Client: The target is a DUF6673 family protein from Clostridium celatum: MLKINGVELEFDLLDADTAEKYDECMKDMQGIKDKVANMSVGESIRYQCTAVFNVFNDIFGEGTDKKIFGDKVHLGKCLDAFEILVTEANRQAEDTSKKYSKYSPNRAARRGK

The starting minibinder is: SEEAKKILKEAEELQKEAEKAEKEFKKNKKYGGLFSIYYRSQYILYILKMLFAMLIVKIIKQQ

Computed backbone of the complex, before any changes:
């Protein structure tokens, strides 16, 4: 259970629909550096925040961005929320790895070196 | 300014971390699963943090 700005969100990467939506969101963001490269400060903030809004709405349902952020388009708040989401996703991936590590011959590779 | 230089150095380190995550993603892409998702999301997070740092530098330089 994620909690962001008082909003509780069910997030489980072992659920197929959730994992698929999460990875597709990340895939869609892979070109973001190039897309904002020539934008003004305001345009870049709006573009990045909209990308984060889409992540939350795609994973958790339409209107989730309004619940978390209200009407504000604030890069710092968007990045904070996005980091909470990614941190939980990474925690779940690591936790799954630990539960099943006795069946894996290469435990060192999973520690991210 | 010293503050701008510090933040620029942080952006450079974030770029390096993003490059490491991208390399790990490419290694793990053919196996799929949670490791692929892990490294792609690490890459995106580091890129967004780096972009935020660069915007702060740009704002500071405009003052």
């Amino acid at each position: 259970m994620l909690k962001i700005n008082g909003v509780e969100l069910e997030f489980d990467l072992l659920d197929a629909d959730t994992a698929e939506k999460y990875d597709e969101c990340m895939k869609d963001m892979q070109g973001i550096k190039d897309k904002v490269a020539n934008m003004s400060v305001g345009e870049s903030i709006r573009y990045q925040c909209t990308a984060v809004f889409n992540v939350f709405n795609d994973i958790f349902g339409e209107g989730t961005d309004k619940k978390i952020f209200g009407d504000k388009v604030h890069l710092g708040k968007c990045l904070d929320a996005f980091e909470i989401l990614v941190t939980e996703a990474n925690r779940q991936a690591e936790d799954t790895s630990k539960k099943y590590s006795k069946y894996s011959p290469n435990r060192a590779a999973r520690r991210g070196k | 300014s010293e503050e701008a230089k510090k933040i620029l150095k942080e952006a450079e380190e974030l770029q390096k971390e993003a490059e490491k995550a991208e390399k790990e993603f490419k290694k793990n892409k053919k196996y799929g699963g949670l490791f692929s998702i892990y490294y792609r999301s690490q890459y995106i997070l580091y890129i967004l943090k780096m972009l935020f740092a660069m915007l702060i530098v740009k704002i500071i330089k405009q003052q």

Consultant: All structures and binding outcomes here are computed rather than measured.

Client: What do L34V and F52D do in the binder's second helix?

Consultant: Predicted affinity is lower than for the start, which remains the reference. Val34 no longer reaches the target's Leu13. Asp52 loses target Gly76 and puts a charge beside Leu75 and Leu79, which probably suit phenylalanine better. Either mutation could be responsible.

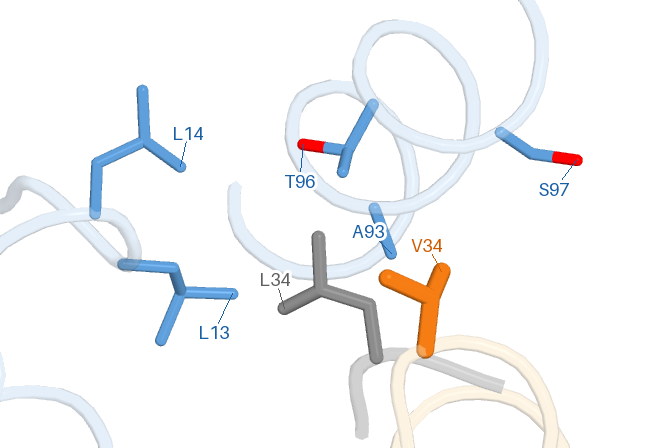
L34V near target Leu13, Ala93 and Thr96, with the old side chain gray, the new one orange and target residues blue. Dashes in these pictures mark polar contacts in a single prediction; the text counts only contacts that most of the models share.

Client: And L51E with I59Y, farther along that helix?

Consultant: Predicted affinity is much lower, so neither stays. Glu51 loses the target's Gln48 and brings a charge against nonpolar Val36. Tyr59 finds no steady contact, whereas isoleucine rested on target Val41. Both changes plausibly weaken hydrophobic packing.

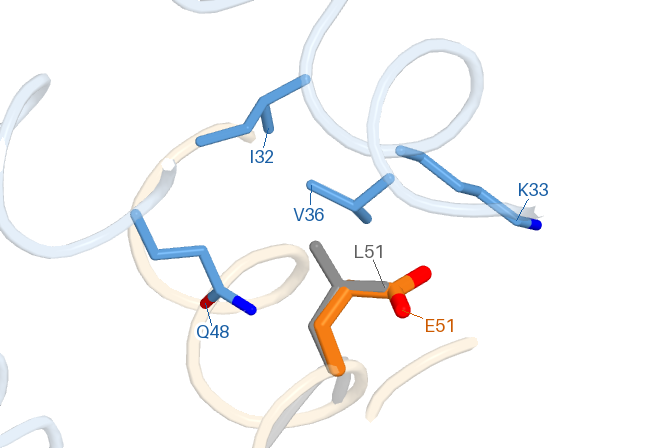
L51E beside target Lys33, Val36 and Gln48.

Client: How about L34Y and Y39Q?

Consultant: This design has much lower predicted affinity. Tyr34 hydrogen-bonds to the backbone of target Leu13 and reaches Leu14, but leaves Ala93. The binder's Tyr38 also loses target Glu94, so the ring may disturb its neighbors. Binder position 39 has no steady target contact either way.

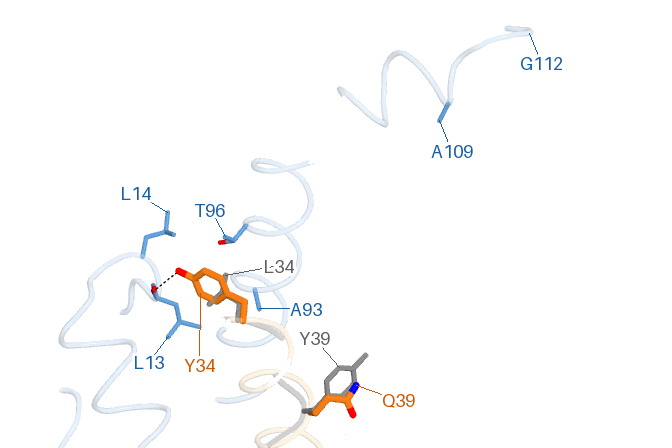
L34Y and Y39Q, with target Leu13, Leu14, Ala93 and Thr96.

Client: What comes of S41G and K58R?

Consultant: Predicted affinity is higher, making this the reference. Arg58 keeps lysine's contact with target Val41, adds Ser40 and hydrogen-bonds to the Met39 backbone, a natural partner for its guanidinium group. Gly41 gives up serine's hydrogen bonds to target Tyr22 and Asn90. Its smallness might let the helix settle closer, but the two effects cannot be separated.

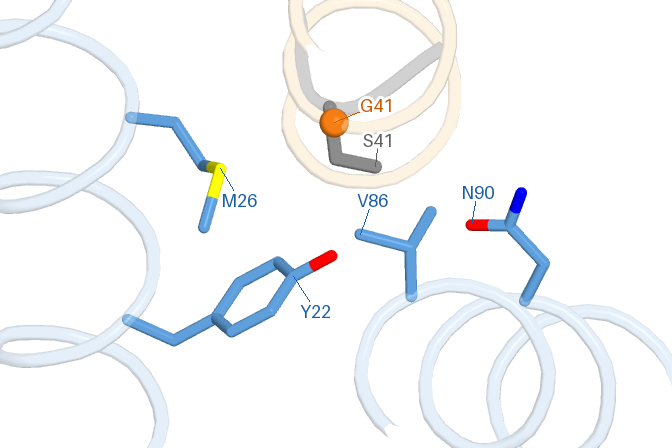
S41G facing target Tyr22, Met26, Val86 and Asn90.

Client: What if that reference takes L34W and R58M?

Consultant: The prediction is much lower affinity. Met58 cannot donate arginine's hydrogen bond and keeps only the target's Val41. Trp34 adds target Leu14, but the binder's Tyr38 loses Glu94, as it did with tyrosine at 34.

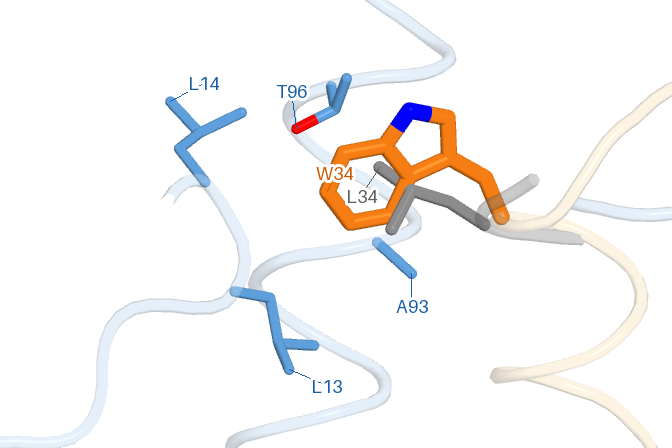
L34W among target Leu13, Leu14, Ala93 and Thr96.

Client: And Q42F with L45G, in the middle of the helix?

Consultant: Predicted affinity is far lower, with no reliable bound structure. Gln42 only grazed the target, but Leu45 lay against its Phe82, Glu83 and Val86. Glycine presumably removes that packing and loosens the helix, though the bulky Phe42 may contribute.

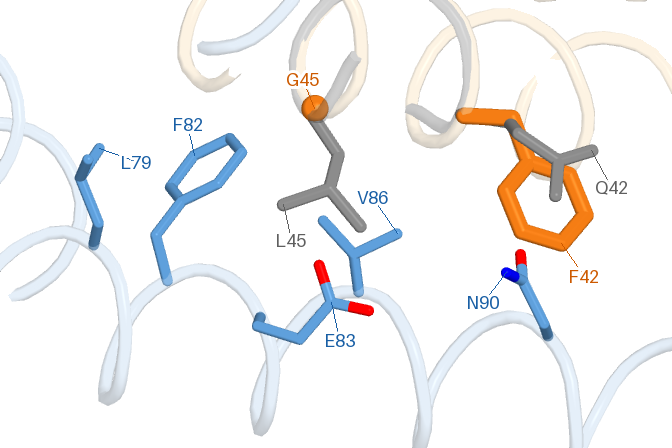
L45G and Q42F near target Phe82, Glu83, Val86 and Asn90.

Client: How do Q42E and L55V fare?

Consultant: Predicted affinity is essentially unchanged, and the reference stays. Glu42 skims the target's Val86 and Asn90, as glutamine did. Position 55 trades target Val41 and Ser44 for Ile45 and Leu75, suggesting some freedom there.

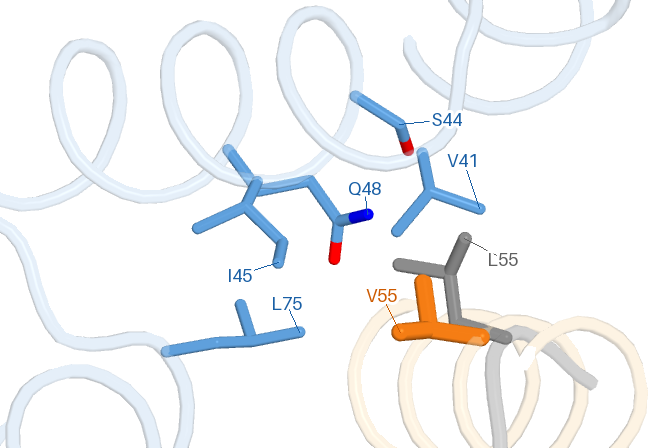
L55V with target Val41, Ser44, Ile45 and Leu75.

Client: What about Y38S and R58K?

Consultant: Together they give lower predicted affinity. Tyr38 covered the target's Asn90, Ala93 and Glu94 and hydrogen-bonded to Glu94; serine offers only a hydrogen bond to Asn90. Lys58 retains the bond to target Met39 but loses Ser40 and Val41. Reduced packing at both sites is a likely cause.

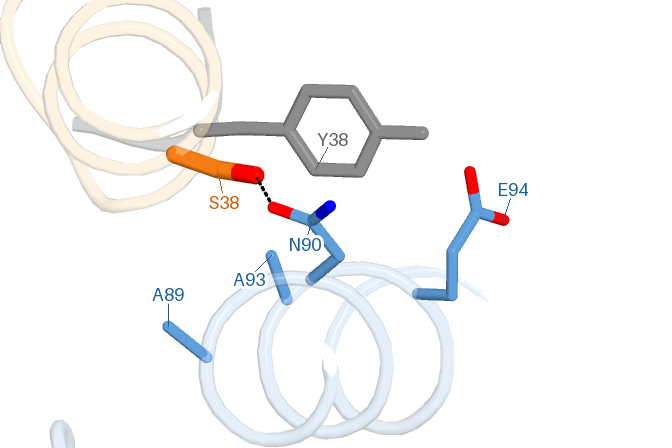
Y38S beside target Asn90, Ala93 and Glu94.

Client: And R40S with I44V?

Consultant: Predicted affinity comes out lower. Arg40 made a salt bridge with target Asp23 and a hydrogen bond to Gln30, and serine is too short to replace them. Val44 keeps the target's Met26, Met29 and Phe82 but also loses Gln30.

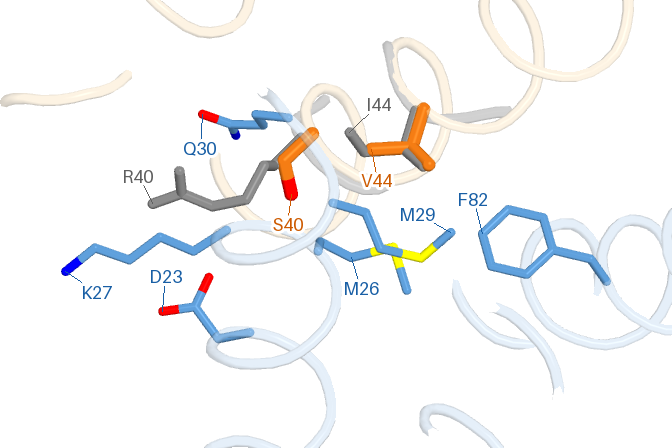
I44V and R40S with target Asp23, Met26, Met29, Gln30 and Phe82.

Client: What happens with Y38F and Q42M?

Consultant: The pair is predicted to have lower affinity. Phe38 still lies on the target's Asn90 and Ala93 but, lacking a hydroxyl, loses its hydrogen bond and contact with Glu94. Met42 gains packing against target Asn90, apparently too little to compensate.

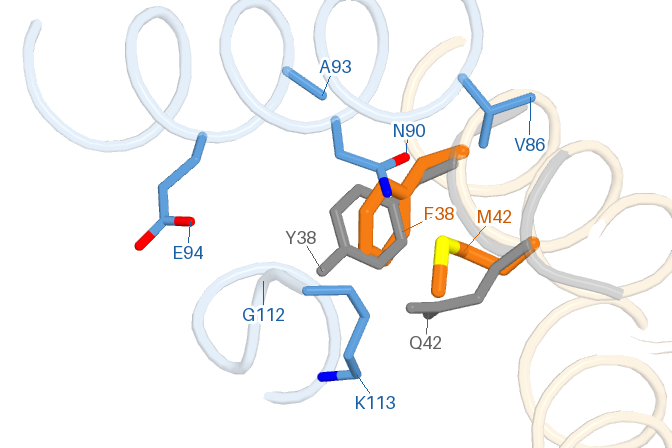
Y38F and Q42M near target Asn90, Ala93 and Glu94.

Client: How about F35M and L55E?

Consultant: With higher predicted affinity, this becomes the reference. Glu55 hydrogen-bonds to the target's Ser44 and rests against Leu75, while leaving Val41. A carboxylate suits a serine hydroxyl, which may explain the gain. However, Met35 changes too, only brushing target Ser97 where phenylalanine sat against it.

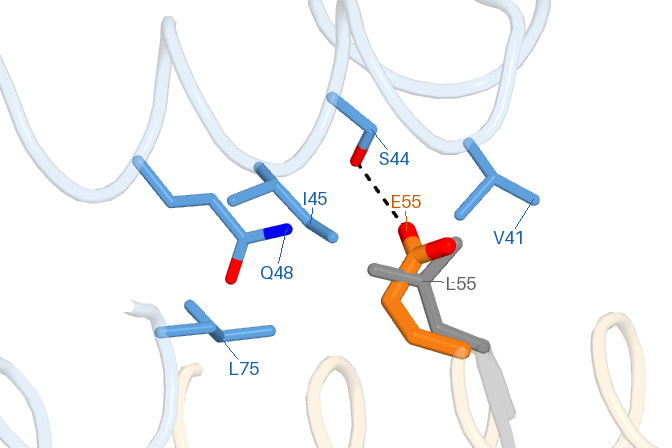
L55E with target Val41, Ser44 and Leu75.

Client: And L34K plus K49R?

Consultant: Predicted affinity ends up much lower. Arg49 adds a salt bridge to target Asp80 while keeping the one to Glu83. Lys34, though, loses the target's Leu13 and Ala93, retaining only Thr96. A charge probably suits that nonpolar patch poorly.

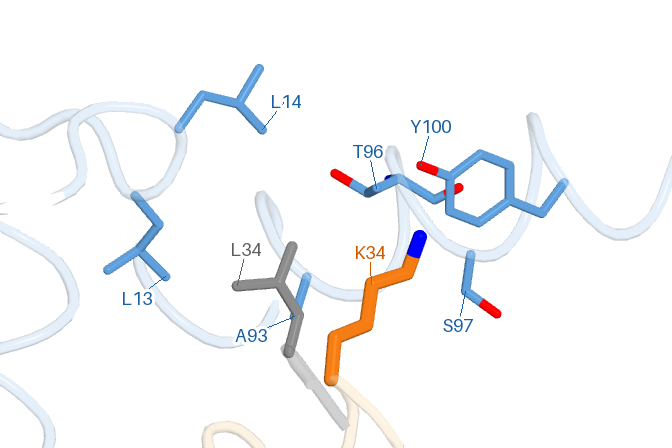
L34K near target Leu13, Ala93 and Thr96.

Client: What do L34P and Q42L give?

Consultant: They give higher predicted affinity, and both enter the reference. Pro34 leaves target Leu13, keeps Ala93 and Thr96, and adds Ser97. Leu42 hardly meets the target. Valine also lost Leu13, in a design that fared worse, so size alone is an unlikely explanation. Proline's rigid ring may suit this early part of the helix, though its effect is not isolated.

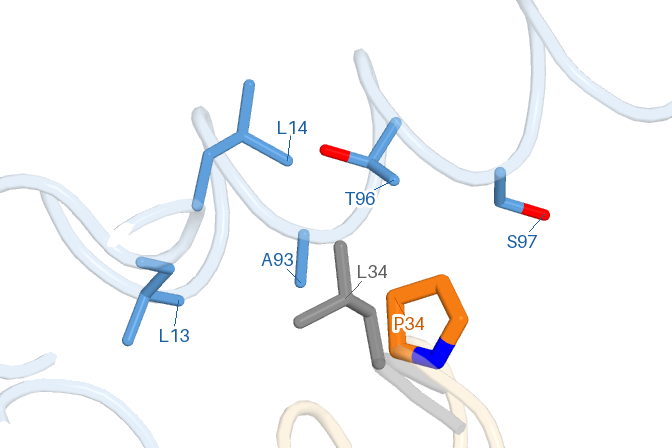
L34P with target Leu13, Ala93, Thr96 and Ser97.

Client: What about Q15F, in the first helix, with Y38K?

Consultant: Predicted affinity is lower than the reference's. Phe15 replaces a hydrogen bond to target Lys33 with simple packing. Lys38 forms a salt bridge with target Glu94, but loses Ala93 and the backbone hydrogen bond to Asn90. The new charge pair seemingly cannot offset those losses.

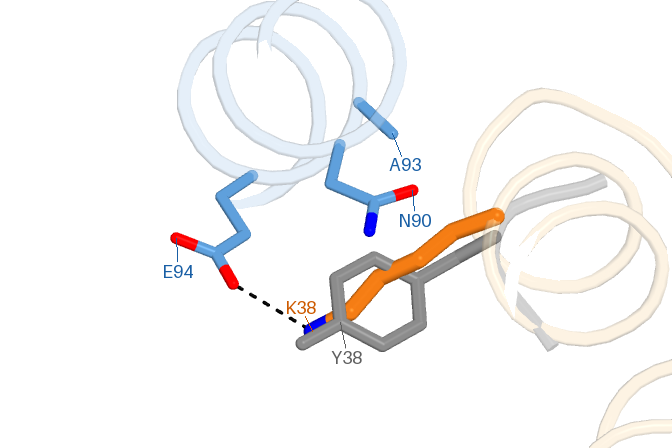
Y38K beside target Asn90, Ala93 and Glu94.

Client: And I37A with R58K?

Consultant: Much lower affinity is predicted. Ala37 keeps the target's Tyr22 but no longer reaches Asp23. Lys58 touches target Val41 and this time misses the Met39 backbone. Both mutations remove contacts, so either may matter.

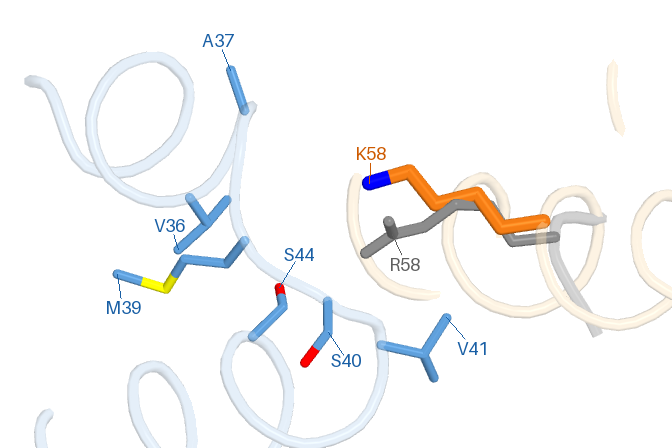
R58K near target Met39, Ser40 and Val41.

Client: How do M35I and L51F turn out?

Consultant: Predicted affinity is far lower, and the binder cannot be placed with confidence. Met35 touched target Ser97, and Leu51 fitted among Lys33, Val36 and Gln48. A rigid ring might crowd the latter site, but no dependable contacts support that guess.

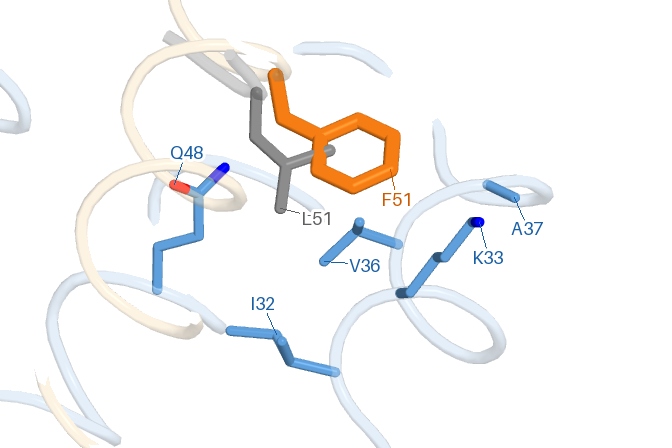
L51F among target Lys33, Val36 and Gln48.

Client: And G41R with L48R?

Consultant: Again predicted affinity is far lower, with the binding arrangement uncertain. Leu48 sat against the target's Met29, Ile32 and Phe82, where a buried charge should be costly. Gly41 faced target Tyr22, Met26 and Val86, which may leave no room for arginine.

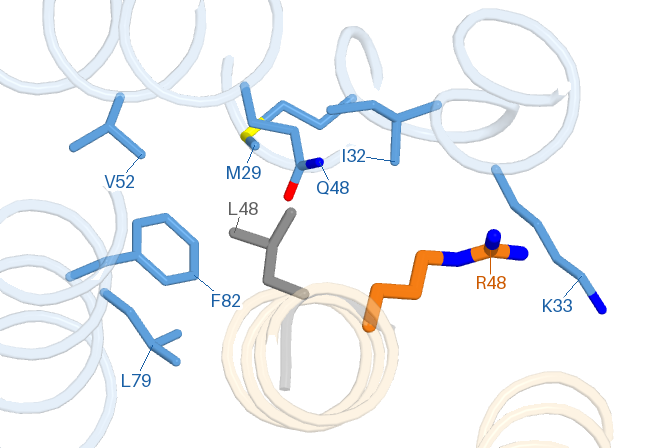
L48R, laid onto the earlier design's pose, near target Met29, Ile32 and Phe82.

Client: Which design is best overall?

Consultant: The one carrying L34P, F35M, S41G, Q42L, L55E and K58R. Its modelled interface is confident, and its predicted affinity is much higher than the start's: SEEAKKILKEAEELQKEAEKAEKEFKKNKKYGGPMSIYYRGLYILYILKMLFAMEIVRIIKQQ

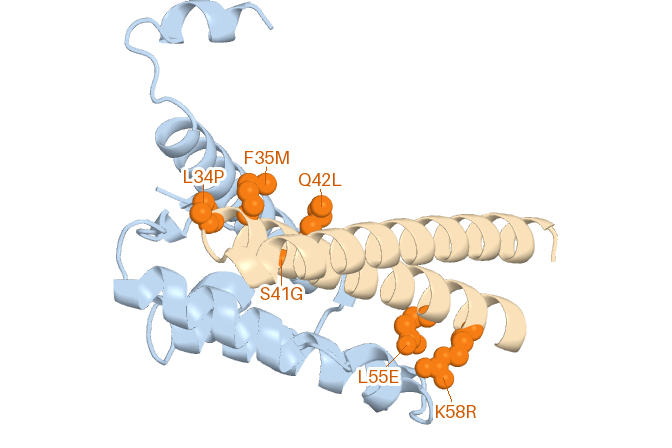
The final complex, with the target pale blue, the binder pale orange and side chains that differ from the start as orange spheres.

Client: So what does this target want from a binder?

Consultant: The predictions favor a helix with a hydrophobic center: Ile44, Leu45 and Leu48 around the target's Phe82, Leu51 against its Val36, and Phe52 against its Leu75 and Leu79. Binder Ile37 and Ile59 extend that packing.

Polar contacts flank it. Binder Arg40 and Lys49 pair with target Asp23 and Glu83, while binder Glu55 and Arg58 hydrogen-bond to target Ser44 and the Met39 backbone. The best design also has proline at 34, tyrosine at 38 and glycine at 41.

The predictions argue against charges at binder positions 48, 51 and 52, large rings or lysine at 34, and shortening 37, 40, 44 or 45. Since the mutations came in pairs, each single-position preference remains an inference.